Mutating an antibody Fv against calcium binding protein 39

The target is calcium binding protein 39, a largely helical scaffold protein, shown here by what may be a single domain: MNPVEEFNDQTDNLVNVQLLLGELLLDRHNFTIMTKYISKPENLKLMMNLLRDKSRNIQFEAFHVFKVFVANPNKTQPVLDILLKNQSKLIEFLSKFQNDRTEDEQFNDEKTYLVKQIRDLKRPAQQDA

The starting binder is an antibody Fv with a heavy chain (HC) and a light chain (LC): VH: QVQLVQSGAEMKKPGASVKVSCKASGYTSTSSAMHWVRQAPGQGLEWMGWISPRSGDTNYAQKFQDWVTMTRDTSINTAYMELRLRSDDTAVYYCAREKLFLIMYILEDWGQGTLVTVSS VL: DIQMTQSPSFLSASVGDRVTITCRASQGIYDGLAWYQQKPGKAPKLLIYAADVLQRGVPSRFGGSGSGTEFTLTISSLQPEDFATYYCQQNYLTPWTFGPGTKVEIK

Here is the predicted structure of the unmutated complex.
Amino acid sequence: MNPVEEFNDQTDNLVNVQLLLGELLLDRHNFTIMTKYISKPENLKLMMNLLRDKSRNIQFEAFHVFKVFVANPNKTQPVLDILLKNQSKLIEFLSKFQNDRTEDEQFNDEKTYLVKQIRDLKRPAQQDA
Amino acid sequence: QVQLVQSGAEMKKPGASVKVSCKASGYTSTSSAMHWVRQAPGQGLEWMGWISPRSGDTNYAQKFQDWVTMTRDTSINTAYMELRLRSDDTAVYYCAREKLFLIMYILEDWGQGTLVTVSS
Amino acid sequence: DIQMTQSPSFLSASVGDRVTITCRASQGIYDGLAWYQQKPGKAPKLLIYAADVLQRGVPSRFGGSGSGTEFTLTISSLQPEDFATYYCQQNYLTPWTFGPGTKVEIK
Repeated sequence: MNPVEEFNDQTDNLVNVQLLLGELLLDRHNFTIMTKYISKPENLKLMMNLLRDKSRNIQFEAFHVFKVFVANPNKTQPVLDILLKNQSKLIEFLSKFQNDRTEDEQFNDEKTYLVKQIRDLKRPAQQDA
Repeated sequence: QVQLVQSGAEMKKPGASVKVSCKASGYTSTSSAMHWVRQAPGQGLEWMGWISPRSGDTNYAQKFQDWVTMTRDTSINTAYMELRLRSDDTAVYYCAREKLFLIMYILEDWGQGTLVTVSS
Repeated sequence: DIQMTQSPSFLSASVGDRVTITCRASQGIYDGLAWYQQKPGKAPKLLIYAADVLQRGVPSRFGGSGSGTEFTLTISSLQPEDFATYYCQQNYLTPWTFGPGTKVEIK
């Protein structure tokens, strides 16, 4: 048994699953599925962990799901809380994320825009009692 | 690079229909919808609706709902817009292909336009 | 429907001038705004999307700003090829709607 080939096979399967999730969530016909998925903080936490996966392909596919949580104008409070708690760490991390993809202009533009959106996140005004 | 080439100018009478074609070449995503936008002479831009090349699903502006039909032929990468014409439908008709940026759909590539003239 | 307005409708400027065009939406559209340039007899050309992201191949003298209901397009140093009509467009809710346009002419 070749441990490296076995790990590569498992990584390829996870990449395929992550790719399918991204394609499912970004299809305009699946809006309801997308809104339900991005409302759950556990799904955000999973994507944030996969951004640091050892596989660069898994990292890249996780980014395409993570961006939907950040870009959503109607974030649930638990999702917003996670993003705010990790605001500085996410900005630093994303600013360095896969910078060697210099030829992928849309990826780099999306990454830059997401850093700006995370920087501009603010807690809602406190409700008056 | 994506190119959108539209069919040639048409001259029609009120009550006739026109079918404008828009052929895409270069790299295209089947998830990218094709939009149609028109511009009457000396006027601004008016969005008419979109069609998904993958599914054939459509979304029409309410103004055009009973008058426009959008179709596509995926085997030749061509979208079509058919309009039952009224006297005020003289315009240049554009196809435009969307891109997805984050969760926003943006009209990135435009065809050259097709002048449709309606005269009695 | 979301109504878009632009000001000014018309402006006369010289090469080298700084030009600012304002676009307003009838309700909040977040950053769902694009800017297009159109020259006579030509299709619109995308300049800016998501309020402030420059489209690939568009000169850096073009810039966008704003969010919510008020947006601006700025040309920092007007060039001869920039004399055209400029349209804003909201892509937040269907039906997508365009502003009426701002024509920029040679002074």

The site spans helical stretches around Leu25, Val68 and Tyr113, along with neighboring loops. Binder residues always carry HC or LC, and unmarked residues are the target's. Numbering is sequential along each chain and follows no antibody scheme. All structures and outcomes here are computed, so however reasonable they seem, none has been measured. Each round mutates the baseline, the best design so far, and is compared with it.

1. What happens when HC Leu100Met and HC Leu102His are made together in CDR-H3? HC Leu100 touches Leu26 and makes a backbone hydrogen bond to Gln106. HC Leu102 sits among Lys67, Ala71, Glu110, Tyr113 and Leu114, its backbone bonded to Glu110. The calculation strongly disfavors the pair and finds no reliable binding arrangement. A polar ring may fit this enclosed spot poorly, but the two effects cannot be separated.

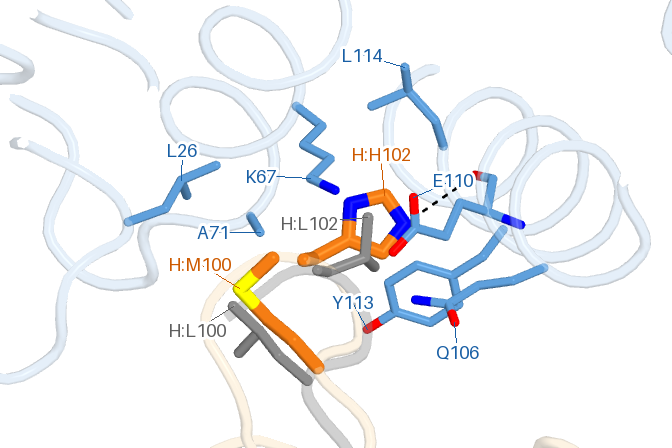
HC Leu100Met and HC Leu102His near Leu26, Gln106, Glu110 and Tyr113, with old side chains gray, new ones orange and target residues blue. Only one of the repeated predictions is pictured each time, with dashes for its possible hydrogen bonds; the text counts only contacts that most of the models share.

2. How does HC Tyr105Arg fare, replacing a CDR-H3 ring that rests against Arg28? It is predicted to be beneficial and joins the baseline. The contacts do not explain why: the new arginine lies near Arg28, another positive charge, while HC Asp57 lets go of His29 and HC Glu98 loses its salt bridge to Arg28.

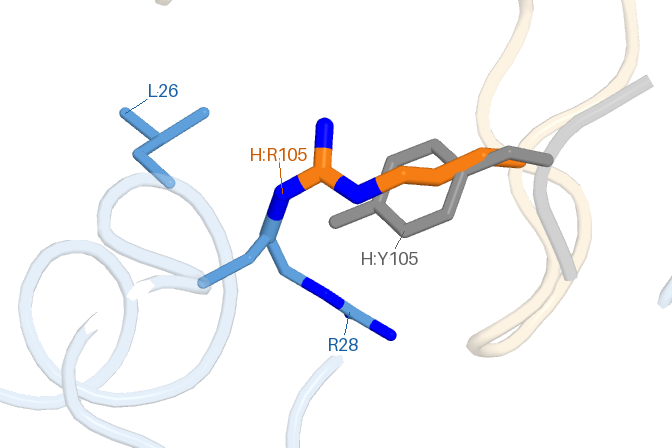
HC Tyr105Arg beside Leu26 and Arg28.

3. What about HC Ser52Ala with LC Asp31Asn? The CDR-H2 serine has no lasting contact, while the CDR-L1 aspartate lies against Tyr113 and hydrogen-bonds to it and Gln117. The calculation favors the pair, and both are kept. The Fv repositions, bringing HC Ala52 and HC Trp50 onto Leu26 and letting HC Arg54 and HC Ser55 bond to Glu23. LC Asn31 retains only the Tyr113 bond. A methyl group plausibly suits Leu26 better than a hydroxyl, though either mutation could be responsible.

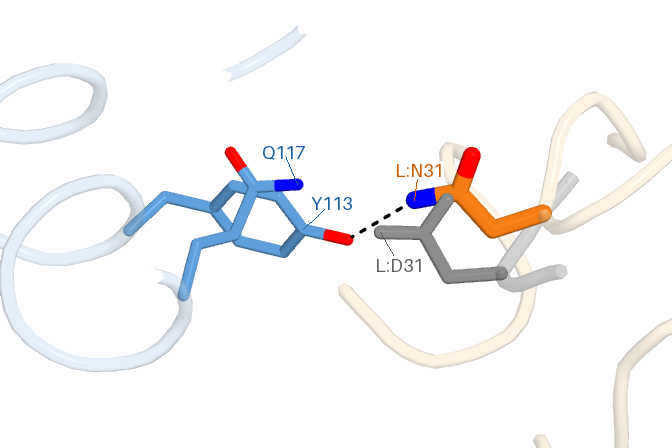
LC Asp31Asn beside Tyr113 and Gln117.

4. What follows from HC Pro53Trp plus HC Arg105Leu? The CDR-H2 proline grazes Glu23 and Leu26, and the arginine now lies along Leu25 and Leu26, hydrogen-bonding to the Gly22 backbone. This combination is predicted to be strongly deleterious. The tryptophan finds no steady partner, HC Leu105 moves to Arg28, and HC Trp50 and HC Ala52 leave Leu26. Losing arginine's reach and bonding tip may be part of the cause.

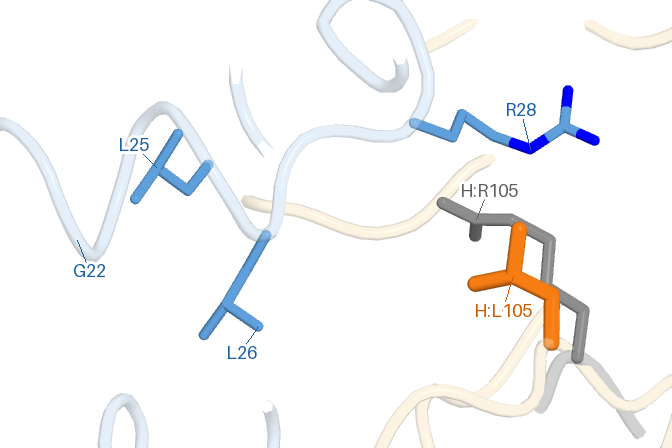
HC Arg105Leu with Gly22, Leu25, Leu26 and Arg28.

5. How do LC Tyr30Trp and LC Tyr92Trp play out? LC Tyr30, in CDR-L1, leans on Pro73 and hydrogen-bonds to Asn74, which LC Tyr92 in CDR-L3 just brushes. The calculation disfavors them by a wide margin. Both tryptophans reach Pro73, but the Asn74 bond disappears, as do HC contacts with Leu25 and Leu26. Added ring surface apparently cannot make up for those losses.

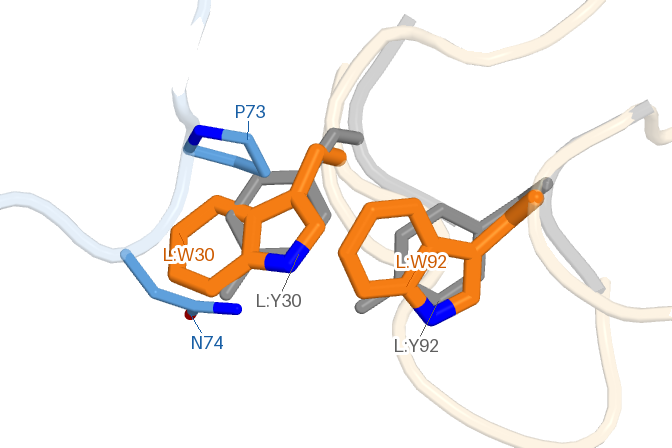
LC Tyr30Trp and LC Tyr92Trp beside Pro73 and Asn74.

6. What comes of pairing HC Leu102Arg with LC Arg56Lys? The leucine occupies its niche between Ala71 and Tyr113, and the CDR-L2 arginine forms salt bridges with Glu105 and Asp109. The predicted effect is severely deleterious, with no dependable placement of the Fv. Arginine may be too long for the niche, or lysine less able to span both acids.

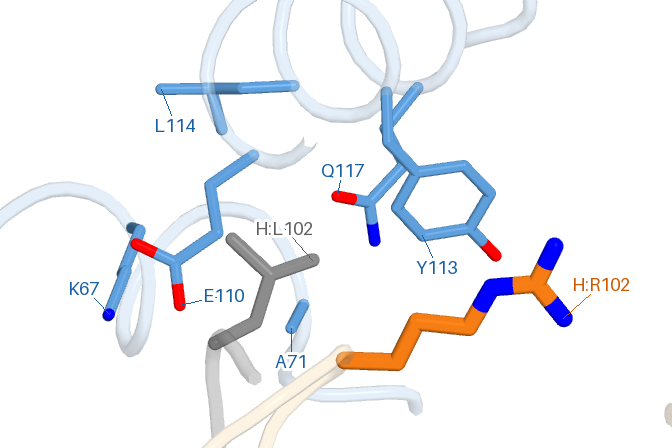
HC Leu102Arg among Lys67, Ala71, Glu110, Tyr113 and Leu114.

7. And HC Lys99Thr alone, at a CDR-H3 residue lying against Gln106? The calculation disfavors it. Threonine scarcely reaches Gln106, the CDR-H2 bonds to Glu23 vanish, and HC Ile103 parts from Leu25. Lysine's length probably helps seat the loop, and its charge may suit the acidic surroundings.

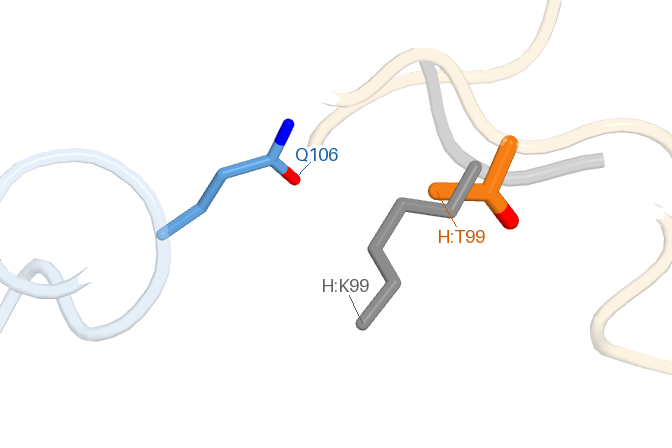
HC Lys99Thr beside Gln106.

8. What does HC Leu100Pro do, where leucine now meets Leu21 and Leu25 and still bonds to Gln106 through its backbone? It is predicted to be highly deleterious, and no trustworthy complex emerges. Proline lacks a backbone NH, restricts the loop's shape and has less reach, any of which could undo these contacts.

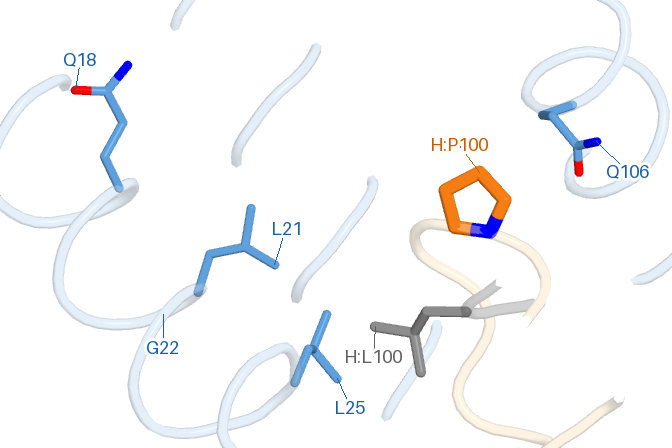
HC Leu100Pro near Leu21, Leu25 and Gln106.

9. Where do HC Ala52Ser and HC Arg105Ile lead? Both current residues touch Leu26, and the arginine also engages Leu25 and the Gly22 backbone. The pair is heavily disfavored by the calculation. The Fv moves, HC Ser52 loses contact and the Glu23 bonds break, although HC Ser31 and HC Arg54 pick up Leu26. HC Ile105 ends up against Arg28, as leucine did in round 4, hinting that hydrocarbon alone cannot replace this arginine.

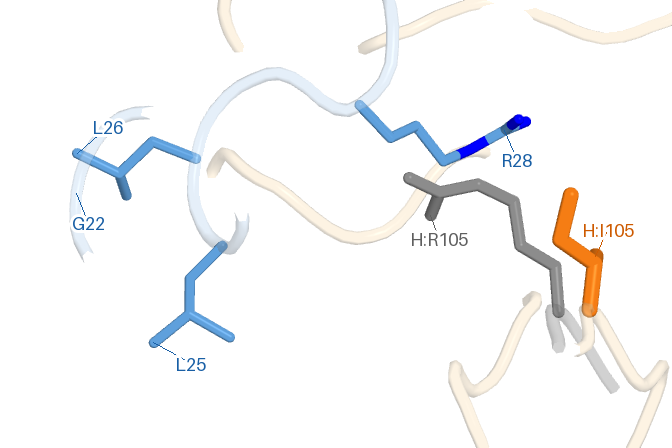
HC Arg105Ile with Gly22, Leu25, Leu26 and Arg28.

10. How is HC Ala52Phe received, putting a ring where a methyl group meets Leu26? It is predicted to be deleterious. Phenylalanine spreads over Leu26, Asp27 and Arg28, but HC Trp50 trades Leu26 for Arg28 and the Glu23 bonds are lost. The bulk probably pushes neighboring residues out of place.

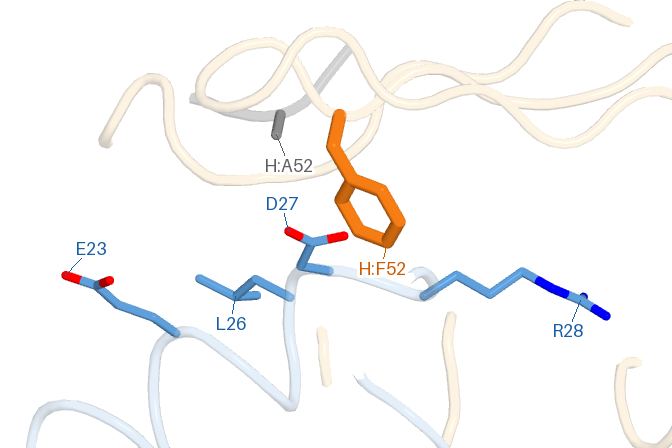
HC Ala52Phe near Glu23, Leu26, Asp27 and Arg28.

11. What if HC Ala52Phe comes with HC Arg105Asn, changing both the methyl at Leu26 and the arginine bonded to Gly22? The calculation strongly disfavors this version and cannot place it with confidence. Phenylalanine alone costs less, so asparagine seems to add to the damage, perhaps because it is too short to lie along Leu25 and Leu26.

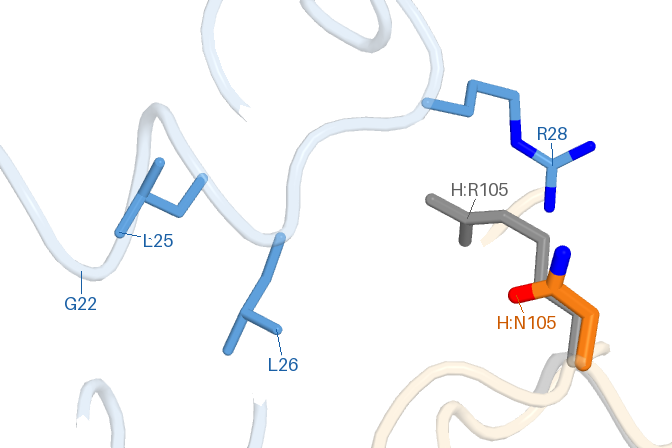
HC Arg105Asn with Gly22, Leu25, Leu26 and Arg28.

12. What is the effect of HC Leu102Ala, trimming the side chain that meets Lys67, Ala71, Glu110, Tyr113 and Leu114? The mutation is predicted to be beneficial and enters the baseline. Alanine keeps the backbone bond to Glu110 and the contact with Tyr113, and HC Met104 now reaches Tyr113 too. A smaller residue may let the loop settle better, consistent with the poor showing of the pairs containing histidine or arginine here.

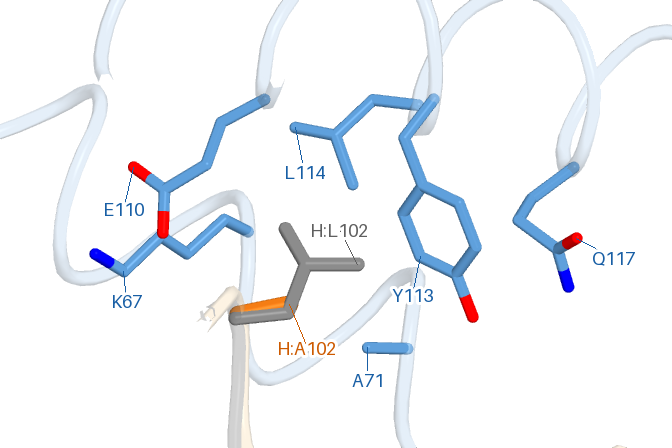
HC Leu102Ala among Lys67, Ala71, Glu110, Tyr113 and Leu114.

13. How do HC Glu98Ser and HC Phe101Ser turn out in CDR-H3? The glutamate only skims Leu26, while the phenylalanine lies across Asp109, Glu110 and Tyr113. A large deleterious effect is predicted. HC Ser98 has no stable contact, HC Ser101 hydrogen-bonds to Glu110, and the reoriented Fv gains salt bridges from HC Lys99 to Glu105 and Asp109. However, HC Ala102 loses its Glu110 bond and HC Leu100 leaves Leu25. The missing ring is the likelier cause, though it is not tested alone.

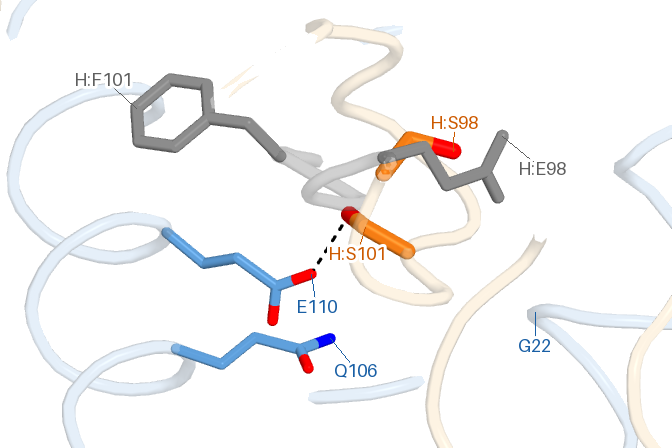
HC Phe101Ser and HC Glu98Ser near Gly22, Gln106 and Glu110, with the old binder superimposed on the new pose.

14. What results from HC Ser31Trp, at a CDR-H1 position with no consistent target contact? It is disfavored by the calculation. Tryptophan finds no partner either, while HC Arg105 loses Leu26 and LC Ala50 loses Tyr113. The effect seems indirect, and the contacts do not reveal its cause.

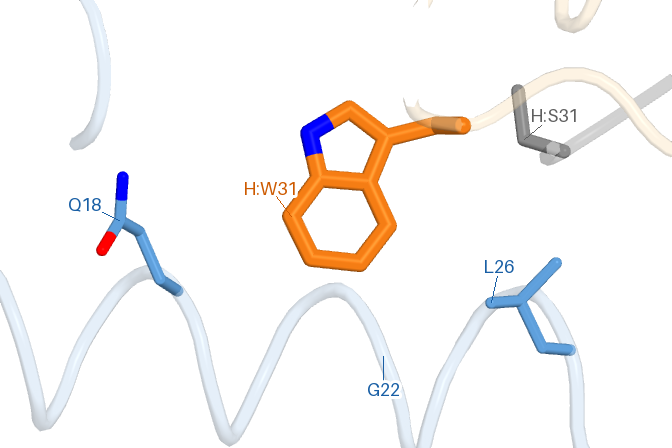
HC Ser31Trp with Gln18, Gly22 and Leu26.

The best design comes from round 12 and carries HC Ser52Ala, HC Leu102Ala, HC Tyr105Arg and LC Asp31Asn. The calculation strongly favors it over the start and models its interface with confidence: VH: QVQLVQSGAEMKKPGASVKVSCKASGYTSTSSAMHWVRQAPGQGLEWMGWIAPRSGDTNYAQKFQDWVTMTRDTSINTAYMELRLRSDDTAVYYCAREKLFAIMRILEDWGQGTLVTVSS VL: DIQMTQSPSFLSASVGDRVTITCRASQGIYNGLAWYQQKPGKAPKLLIYAADVLQRGVPSRFGGSGSGTEFTLTISSLQPEDFATYYCQQNYLTPWTFGPGTKVEIK

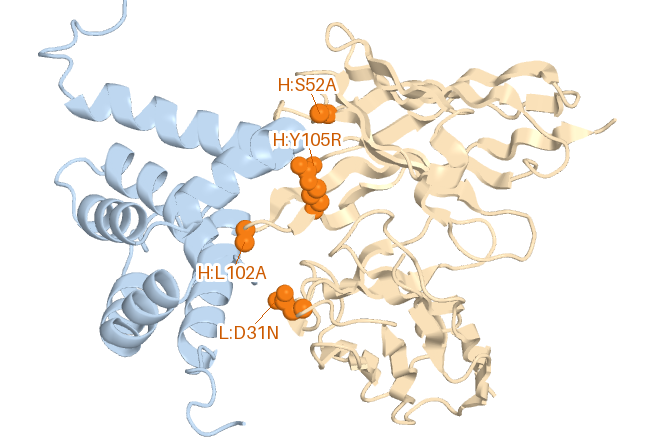
The whole final complex, with the target pale blue, the binder pale orange and side chains that differ from the start as orange spheres.

The predictions favor an interface centered on CDR-H3. It uses a long HC Lys99 at Gln106, hydrophobic HC Leu100 and HC Ile103 at Leu25, and aromatic HC Phe101 with HC Met104 at Tyr113. HC 102 does best small, and backbone bonds from HC 100 and HC 102 engage Gln106 and Glu110. Arginine is preferred at HC 105, where it lies along Leu25 and Leu26 and, in the final model, bonds to the Leu25 backbone. At HC 52, alanine is preferred to a bulky ring.

Around this core, the favored design has LC Tyr30 at Pro73 and Asn74, LC Asn31 bonded to Tyr113, and complementary charges: LC Asp52 at Lys116, and LC Arg56 at Glu105 and Asp109. The predictions argue against proline at HC 100, shortening HC 99 and adding large rings at the rim. They also caution against judging a mutation by its own new contacts, since these often come at the expense of others across the interface.